Scientist: How does a nanobody grip a site made largely of strands and crowded with charge? On the head closure knob, arginines and lysines lie among acidic and aromatic residues, so a binder must reconcile charge with shape.

The target sequence is: MRYDTLISFVKFRRGDYNAETGNYEKASPEKTVTHASVMNAGQETMRLLYGEIRQGALIVQIQGHFEQPFDRIEIAGKPYAVDQRRRLRTKETFIVSEVQ

The starting nanobody, numbered sequentially rather than by an antibody scheme, is: QVQLVESGGGSVQAGGSLRLSCAASGSRFRLHVRGWFRQAPGKEREGVAALNTFDNKTYYANSVKGRFTVSLDNAKNTVYLQMNSLKPEDTALYYCAAARGNLGDVLEDYKYDYWGQGTQVTVSA

Computed backbone of the complex, before any changes:
Amino acid sequence: MRYDTLISFVKFRRGDYNAETGNYEKASPEKTVTHASVMNAGQETMRLLYGEIRQGALIVQIQGHFEQPFDRIEIAGKPYAVDQRRRLRTKETFIVSEVQ
Amino acid sequence: QVQLVESGGGSVQAGGSLRLSCAASGSRFRLHVRGWFRQAPGKEREGVAALNTFDNKTYYANSVKGRFTVSLDNAKNTVYLQMNSLKPEDTALYYCAAARGNLGDVLEDYKYDYWGQGTQVTVSA
Repeated sequence: MRYDTLISFVKFRRGDYNAETGNYEKASPEKTVTHASVMNAGQETMRLLYGEIRQGALIVQIQGHFEQPFDRIEIAGKPYAVDQRRRLRTKETFIVSEVQ
Repeated sequence: QVQLVESGGGSVQAGGSLRLSCAASGSRFRLHVRGWFRQAPGKEREGVAALNTFDNKTYYANSVKGRFTVSLDNAKNTVYLQMNSLKPEDTALYYCAAARGNLGDVLEDYKYDYWGQGTQVTVSA
């Protein structure tokens, strides 16, 4: 297995208070880049997670573990939601789907 | 396409109870994180309660702990907010919200992708 895809772990951040709107702005997210193996999710995995076969689901694997908090995984400029996470002894896997 | 519809708002005297409901429809994916927010006139919108099905934990603002309970009925895809021992300061427009996937800091409104239109709760002294 090759870890030849760059991905980013993305953490959303709260921005400054905007007195004009009465709400907080969303700040630029924190991103941590790492190498990963990225492949399409198999049909069995899709049925277990989504109850159907679905386009755009990916399996992301990294060497070691990502220990920091995060909200999304970004791949090729596109944000993905994490639908499942498994911590293995020397690796970590994520099953992800594109956020629209 | 995803639609969230709140119901159960209304007027009640202090000390009373209400149960809010939020039915979700139109999602082709699991909405892992479900939250309740509220906004009183002239105030910031604030997180009230949330449920994260990724870790099976519930989260509450300090001002509502012990009085409010969030729960989910998976069969109806409906989240509830049971509000007991209501106080005048609980008066606000209550919104339900939802998001996909695993998220942290689930009482923060900027984490959520989908929002309902809100339901008014008024608590009189």

Colleague: Every structure and outcome here is computed, and none is measured. The starting model makes most of its contacts through CDR3, with help from CDR1, CDR2 and the framework. Each round is compared with the reference, the best design so far.

Scientist: The first change is G104A, in CDR3. How does it fare?

Colleague: It comes out ahead in the prediction and becomes the reference. Alanine keeps glycine's backbone hydrogen bond to target D71, and binder N102 gains one to the backbone of target F70. Alanine is less flexible than glycine, so it may steady the loop in a useful shape.

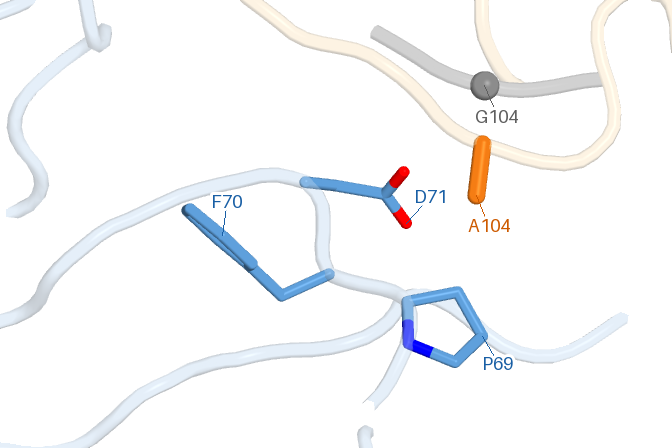
G104A beside target P69, F70 and D71, with the old side chain gray, the new one orange and target residues blue. Each close-up shows one of several predicted models, with close polar atoms joined by dashes; a bond that most other predictions lack is treated as absent in the text.

Scientist: What about F54K, in CDR2?

Colleague: That comes out behind in the prediction, so it is dropped. The phenylalanine lies against target V82, D83 and Q84, whereas lysine offers just a hydrogen bond to the D83 backbone. Binder Y110 also loses contact with target K26. Despite the nearby acid, no salt bridge forms, and nonpolar contact seems more useful here.

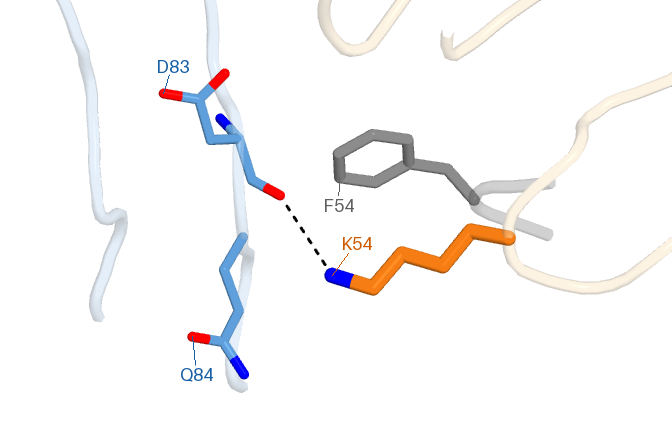
F54K near target D83 and Q84, with the old binder laid onto the new pose.

Scientist: Suppose CDR3 takes E108R and Y110L together.

Colleague: The pair lands far behind in the prediction, with no reliable docking. In the reference, binder E108 forms a salt bridge with target R14, while Y110 rests against target F12, R13, R14 and K26. Facing arginine with arginine and removing the ring could each hurt, but this round cannot separate them.

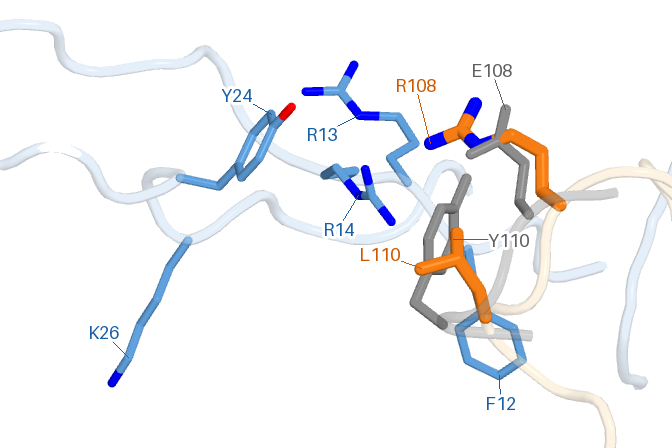
Y110L and E108R with target F12, R13, R14, Y24 and K26.

Scientist: And F29Y in CDR1, with G101V in CDR3?

Colleague: They come out far behind in the prediction, and the model cannot place the binder with confidence. In the reference, binder F29 leans on target R54, and G101 grazes target A81 and V82. Valine might crowd that spot or distort the loop, though the added hydroxyl could also be responsible.

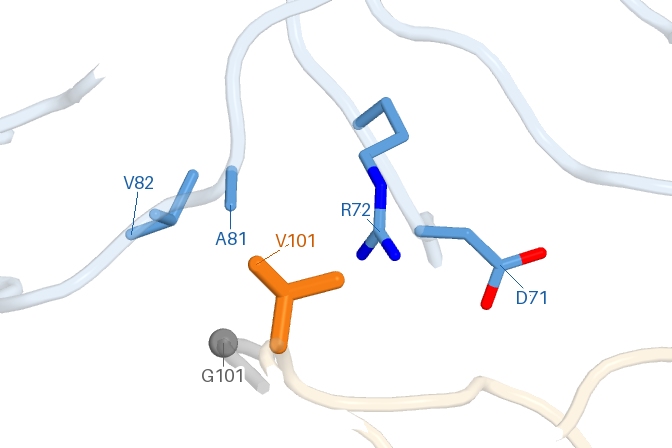
G101V near target D71, R72, A81 and V82, with the variant laid onto the earlier design's pose.

Scientist: How do R100I and D109T do, both in CDR3?

Colleague: They come out about level in the prediction, so the reference stands. Isoleucine gives up arginine's salt bridge to target D83 and hydrogen bond to target S97, but escapes the like charge of target R54 and adds contact with target V99. Threonine hydrogen-bonds to target N23 and the Y24 backbone, where aspartate hardly reaches. Gains and losses may cancel.

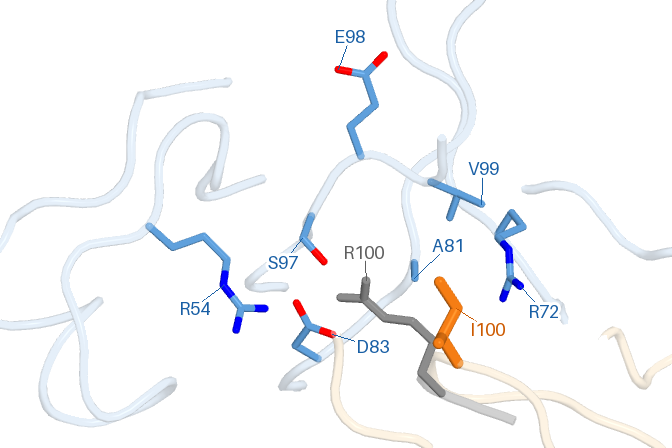
R100I among target R54, R72, A81, D83, S97, E98 and V99.

Scientist: What follows from F54I in CDR2 with D105E in CDR3?

Colleague: This pair comes out ahead in the prediction, and both changes join G104A in the reference. Isoleucine sits against target D83, a smaller footprint than the ring's. Glutamate keeps the salt bridge to target K11 and, being longer, also lies against that lysine. Binder L103 and Y110 gain contacts with target F12, although binder R100 loses its salt bridge to target D83. Neither change can take the credit alone.

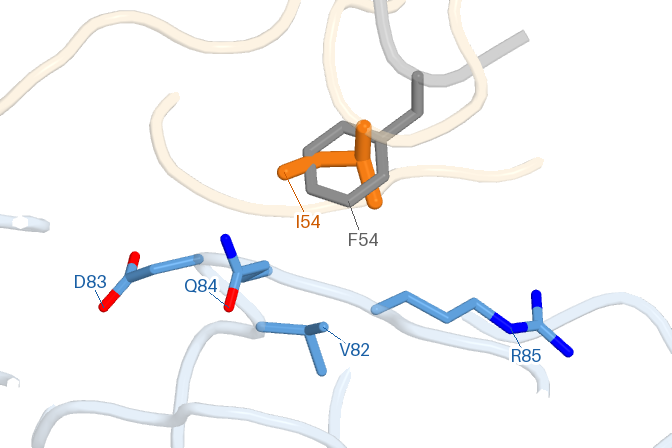
F54I beside target V82, D83, Q84 and R85.

Scientist: Now take F29N in CDR1 and L103R in CDR3.

Colleague: The prediction puts them far behind. Asparagine gains a hydrogen bond to target R54, which the phenylalanine now only brushes. Arginine keeps leucine's contacts with target F12 and D71 and bonds to the D71 backbone, but brings positive charge close to target R72. Repulsion is a plausible cost, though the pairing leaves that unproven.

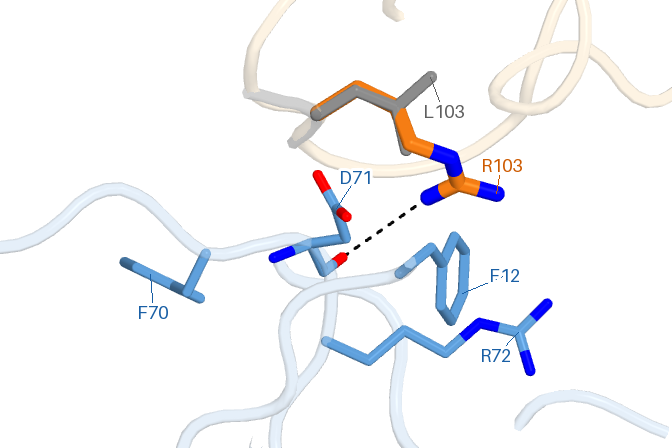
L103R with target F12, F70, D71 and R72.

Scientist: What if T53S in CDR2 accompanies E105D, restoring the aspartate?

Colleague: The result is roughly even in the prediction, and neither is kept. Binder position 53 makes no lasting target contact with either residue. Aspartate loses the extra packing on target K11 but retains the salt bridge, suggesting that the charge matters more than the side chain's length.

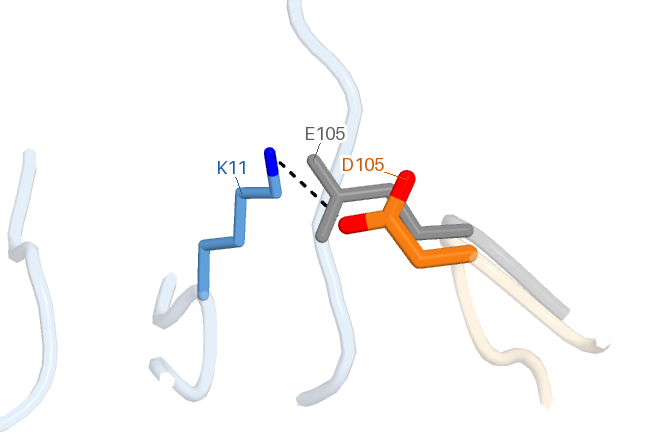
E105D beside target K11.

Scientist: How about F29Y again, this time with L103F?

Colleague: That design falls far behind in the prediction and has no trustworthy binding mode. In the reference, binder L103 fits against target F12 and D71, where a rigid ring may be too bulky. But F29Y, at a position only skimming target R54, has now appeared in two such designs, so it is also suspect.

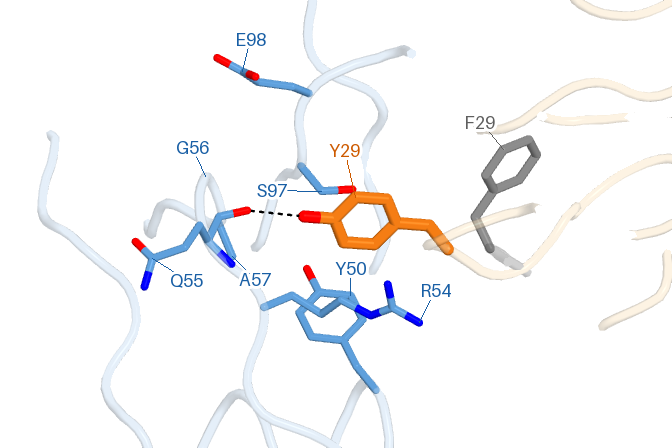
F29Y near target Y50, R54, Q55, G56, A57, S97 and E98.

Scientist: What does H32L do by itself, in CDR1?

Colleague: It comes out far behind in the prediction. Leucine touches target D83 just as histidine does, so that contact does not explain the drop. Elsewhere, binder I54 loses target D83, and binder R45 and N102 lose hydrogen bonds to target N23 and R72. Perhaps histidine's flat, polar ring suits the acidic neighbor or supports the surrounding loops.

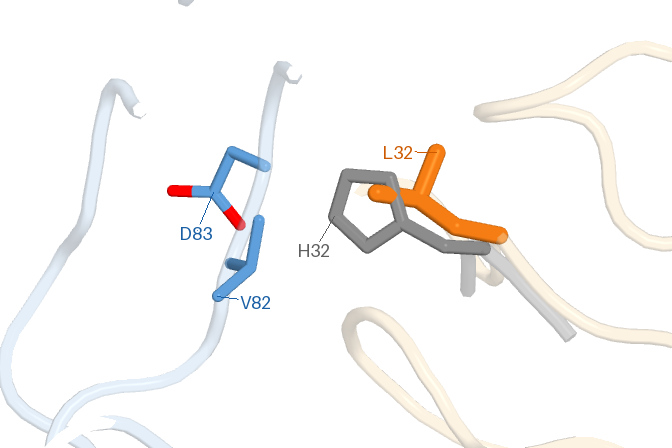
H32L beside target V82 and D83.

Scientist: And G101Y with Y110P, in CDR3?

Colleague: Together they finish far behind in the prediction, without a dependable pose. Proline removes the tyrosine that covers target F12, R13, R14, Y24 and K26, and it constrains the backbone. The new tyrosine replaces a glycine lying just off target A81, V82 and D83. Either could disrupt the loop.

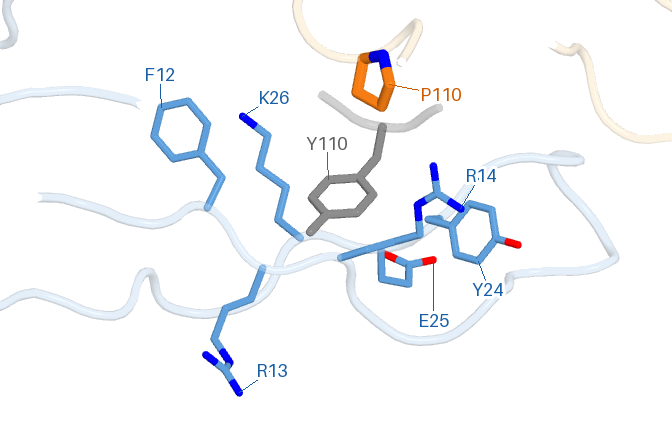
Y110P with target F12, R13, R14, Y24, E25 and K26.

Scientist: Where do F29Q in CDR1 and D109E in CDR3 leave things?

Colleague: About level in the prediction, so the reference is unchanged. Glutamine, like phenylalanine, scarcely meets target R54, so a ring appears dispensable there. Glutamate adds packing and a backbone hydrogen bond with target N23, while binder R45 loses its bond to that residue. It looks like an exchange of contacts.

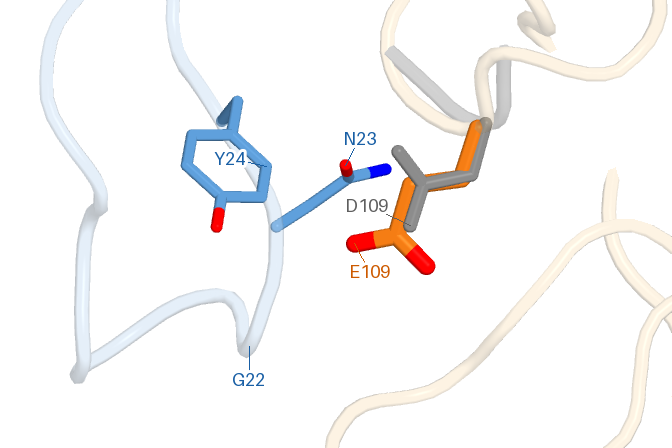
D109E near target G22, N23 and Y24.

Scientist: Consider A104T with D113W, both in CDR3.

Colleague: In the prediction they come out far behind. Threonine keeps the contact with target P69 and adds a hydrogen bond to target D71, but loses alanine's backbone bond with target F70. Tryptophan finds no stable partner, where aspartate lies at the fringe of target K26 and R72. A branched residue may fit the turn poorly, though tryptophan could share the blame.

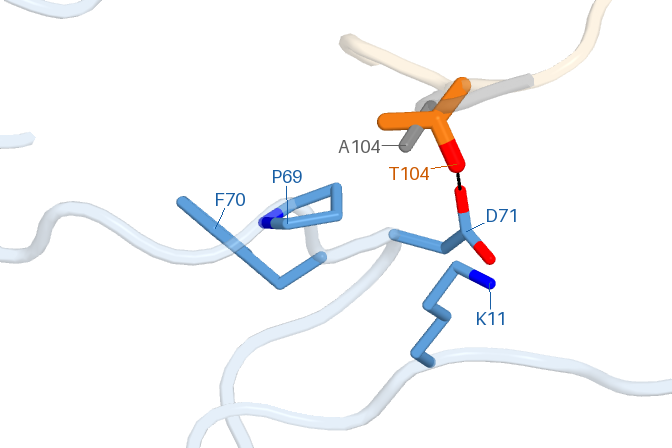
A104T with target K11, P69, F70 and D71.

Scientist: What happens with Y110L alone?

Colleague: It comes out behind in the prediction. Tyrosine hydrogen-bonds to the backbone of target F12 and R14 and spreads across that patch to Y24 and K26. Leucine retains only contact with target R14. A broad ring with a polar tip seems suited to these aromatic and long basic side chains. The drop is milder than with E108R included, hinting that E108R has its own cost, although the references differ.

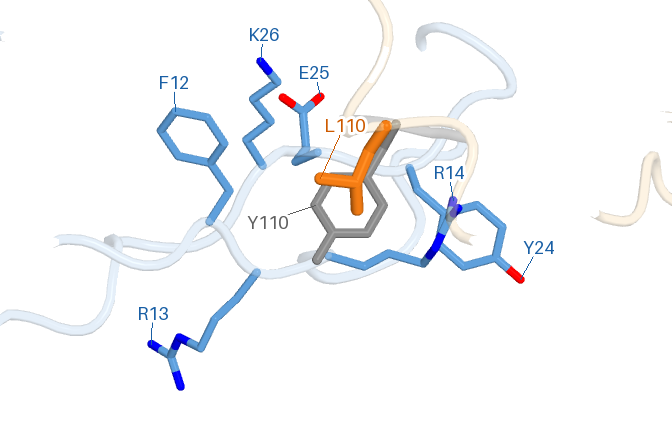
Y110L with target F12, R13, R14, Y24, E25 and K26.

Scientist: And its CDR3 neighbor, with K111N?

Colleague: The prediction places it behind the reference. Asparagine still touches target F12, but a hydrogen bond replaces the salt bridge to target D71. Binder N102 also loses its hold on target V82. Lysine's reach and charge probably both help here.

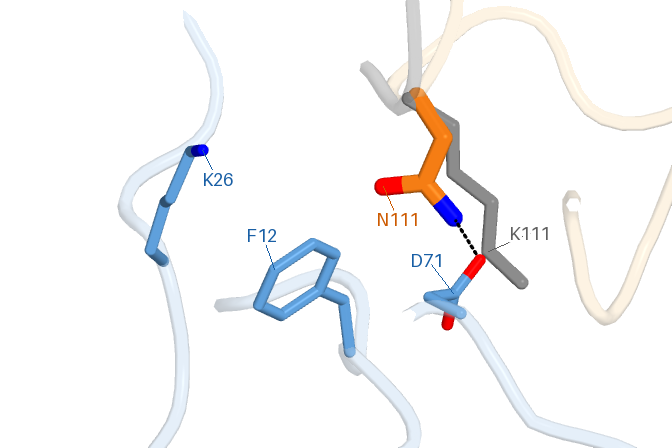
K111N near target F12, K26 and D71.

Scientist: What about reversing a CDR3 charge with R100D?

Colleague: It ends up far behind in the prediction. Aspartate removes the like-charge pairing with target R54, but forms no salt bridge with it and loses the hydrogen bond to target S97, making a backbone bond to target R72 instead. Since isoleucine is tolerated alongside D109T, positive charge may be optional. A short acid near target D83 and E98 is more likely the trouble.

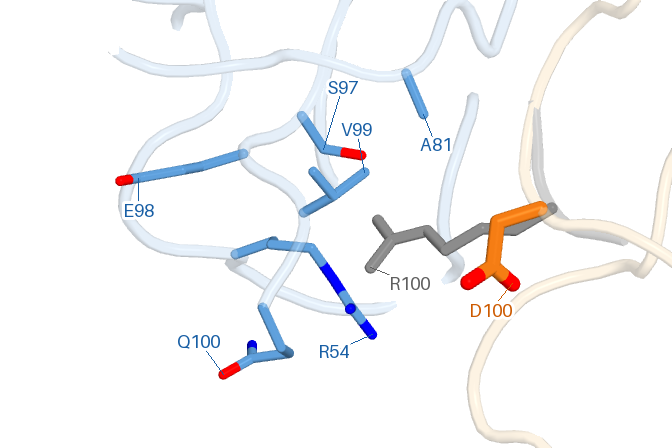
R100D among target R54, A81, S97, E98, V99 and Q100.

Scientist: How does I54V fare, in CDR2?

Colleague: It comes out about even in the prediction and is not adopted. Valine rests on target Q84 instead of D83. Either branched, nonpolar side chain appears adequate on this strand.

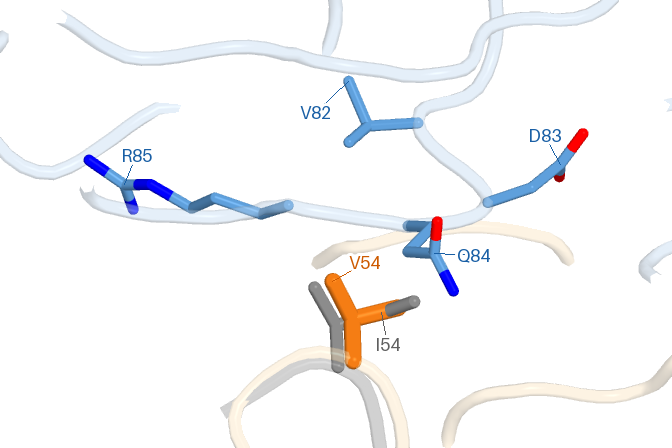
I54V beside target V82, D83, Q84 and R85.

Scientist: Which design is best overall?

Colleague: The one carrying F54I, G104A and D105E. It comes out far ahead of the start in the prediction, with a confidently modelled interface.

Its sequence is: QVQLVESGGGSVQAGGSLRLSCAASGSRFRLHVRGWFRQAPGKEREGVAALNTIDNKTYYANSVKGRFTVSLDNAKNTVYLQMNSLKPEDTALYYCAAARGNLAEVLEDYKYDYWGQGTQVTVSA

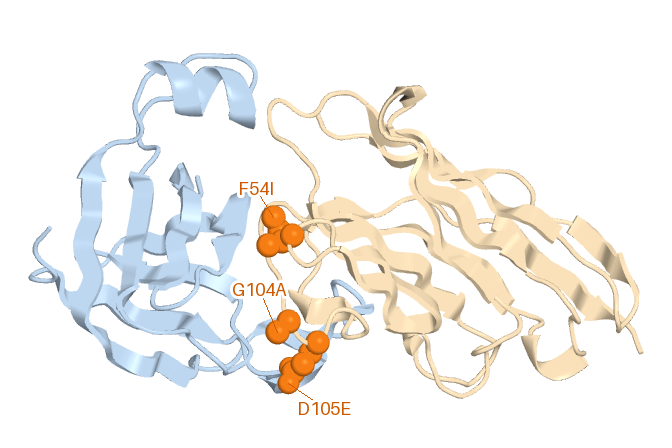
The whole final complex, with the target pale blue, the binder pale orange and side chains that differ from the start as orange spheres.

Scientist: So what does this target want from a binder?

Colleague: The predictions favor a CDR3 that fits closely along the target's strands. Binder N102 and A104 hydrogen-bond to the stretch from target F70 to R72, with alanine preferred over glycine at 104, while L103 rests on target F12 and D71. They favor tyrosine at binder 110 across the patch around target R14, lysine at 111 for target D71, and either acid at 105 for target K11. Around target D83, they favor histidine at binder 32 and isoleucine or valine at 54.

Changes to avoid, on these predictions, are lysine at binder 54, aspartate at 100, and leucine at 32 or 110, as well as asparagine at 111. Larger residues at binder 101, 103 and 104, tyrosine at 29, arginine at 108 and tryptophan at 113 are doubtful, though they appear only in pairs. An added hydrogen bond is no guarantee of better predicted binding when the loop's existing fit is disturbed.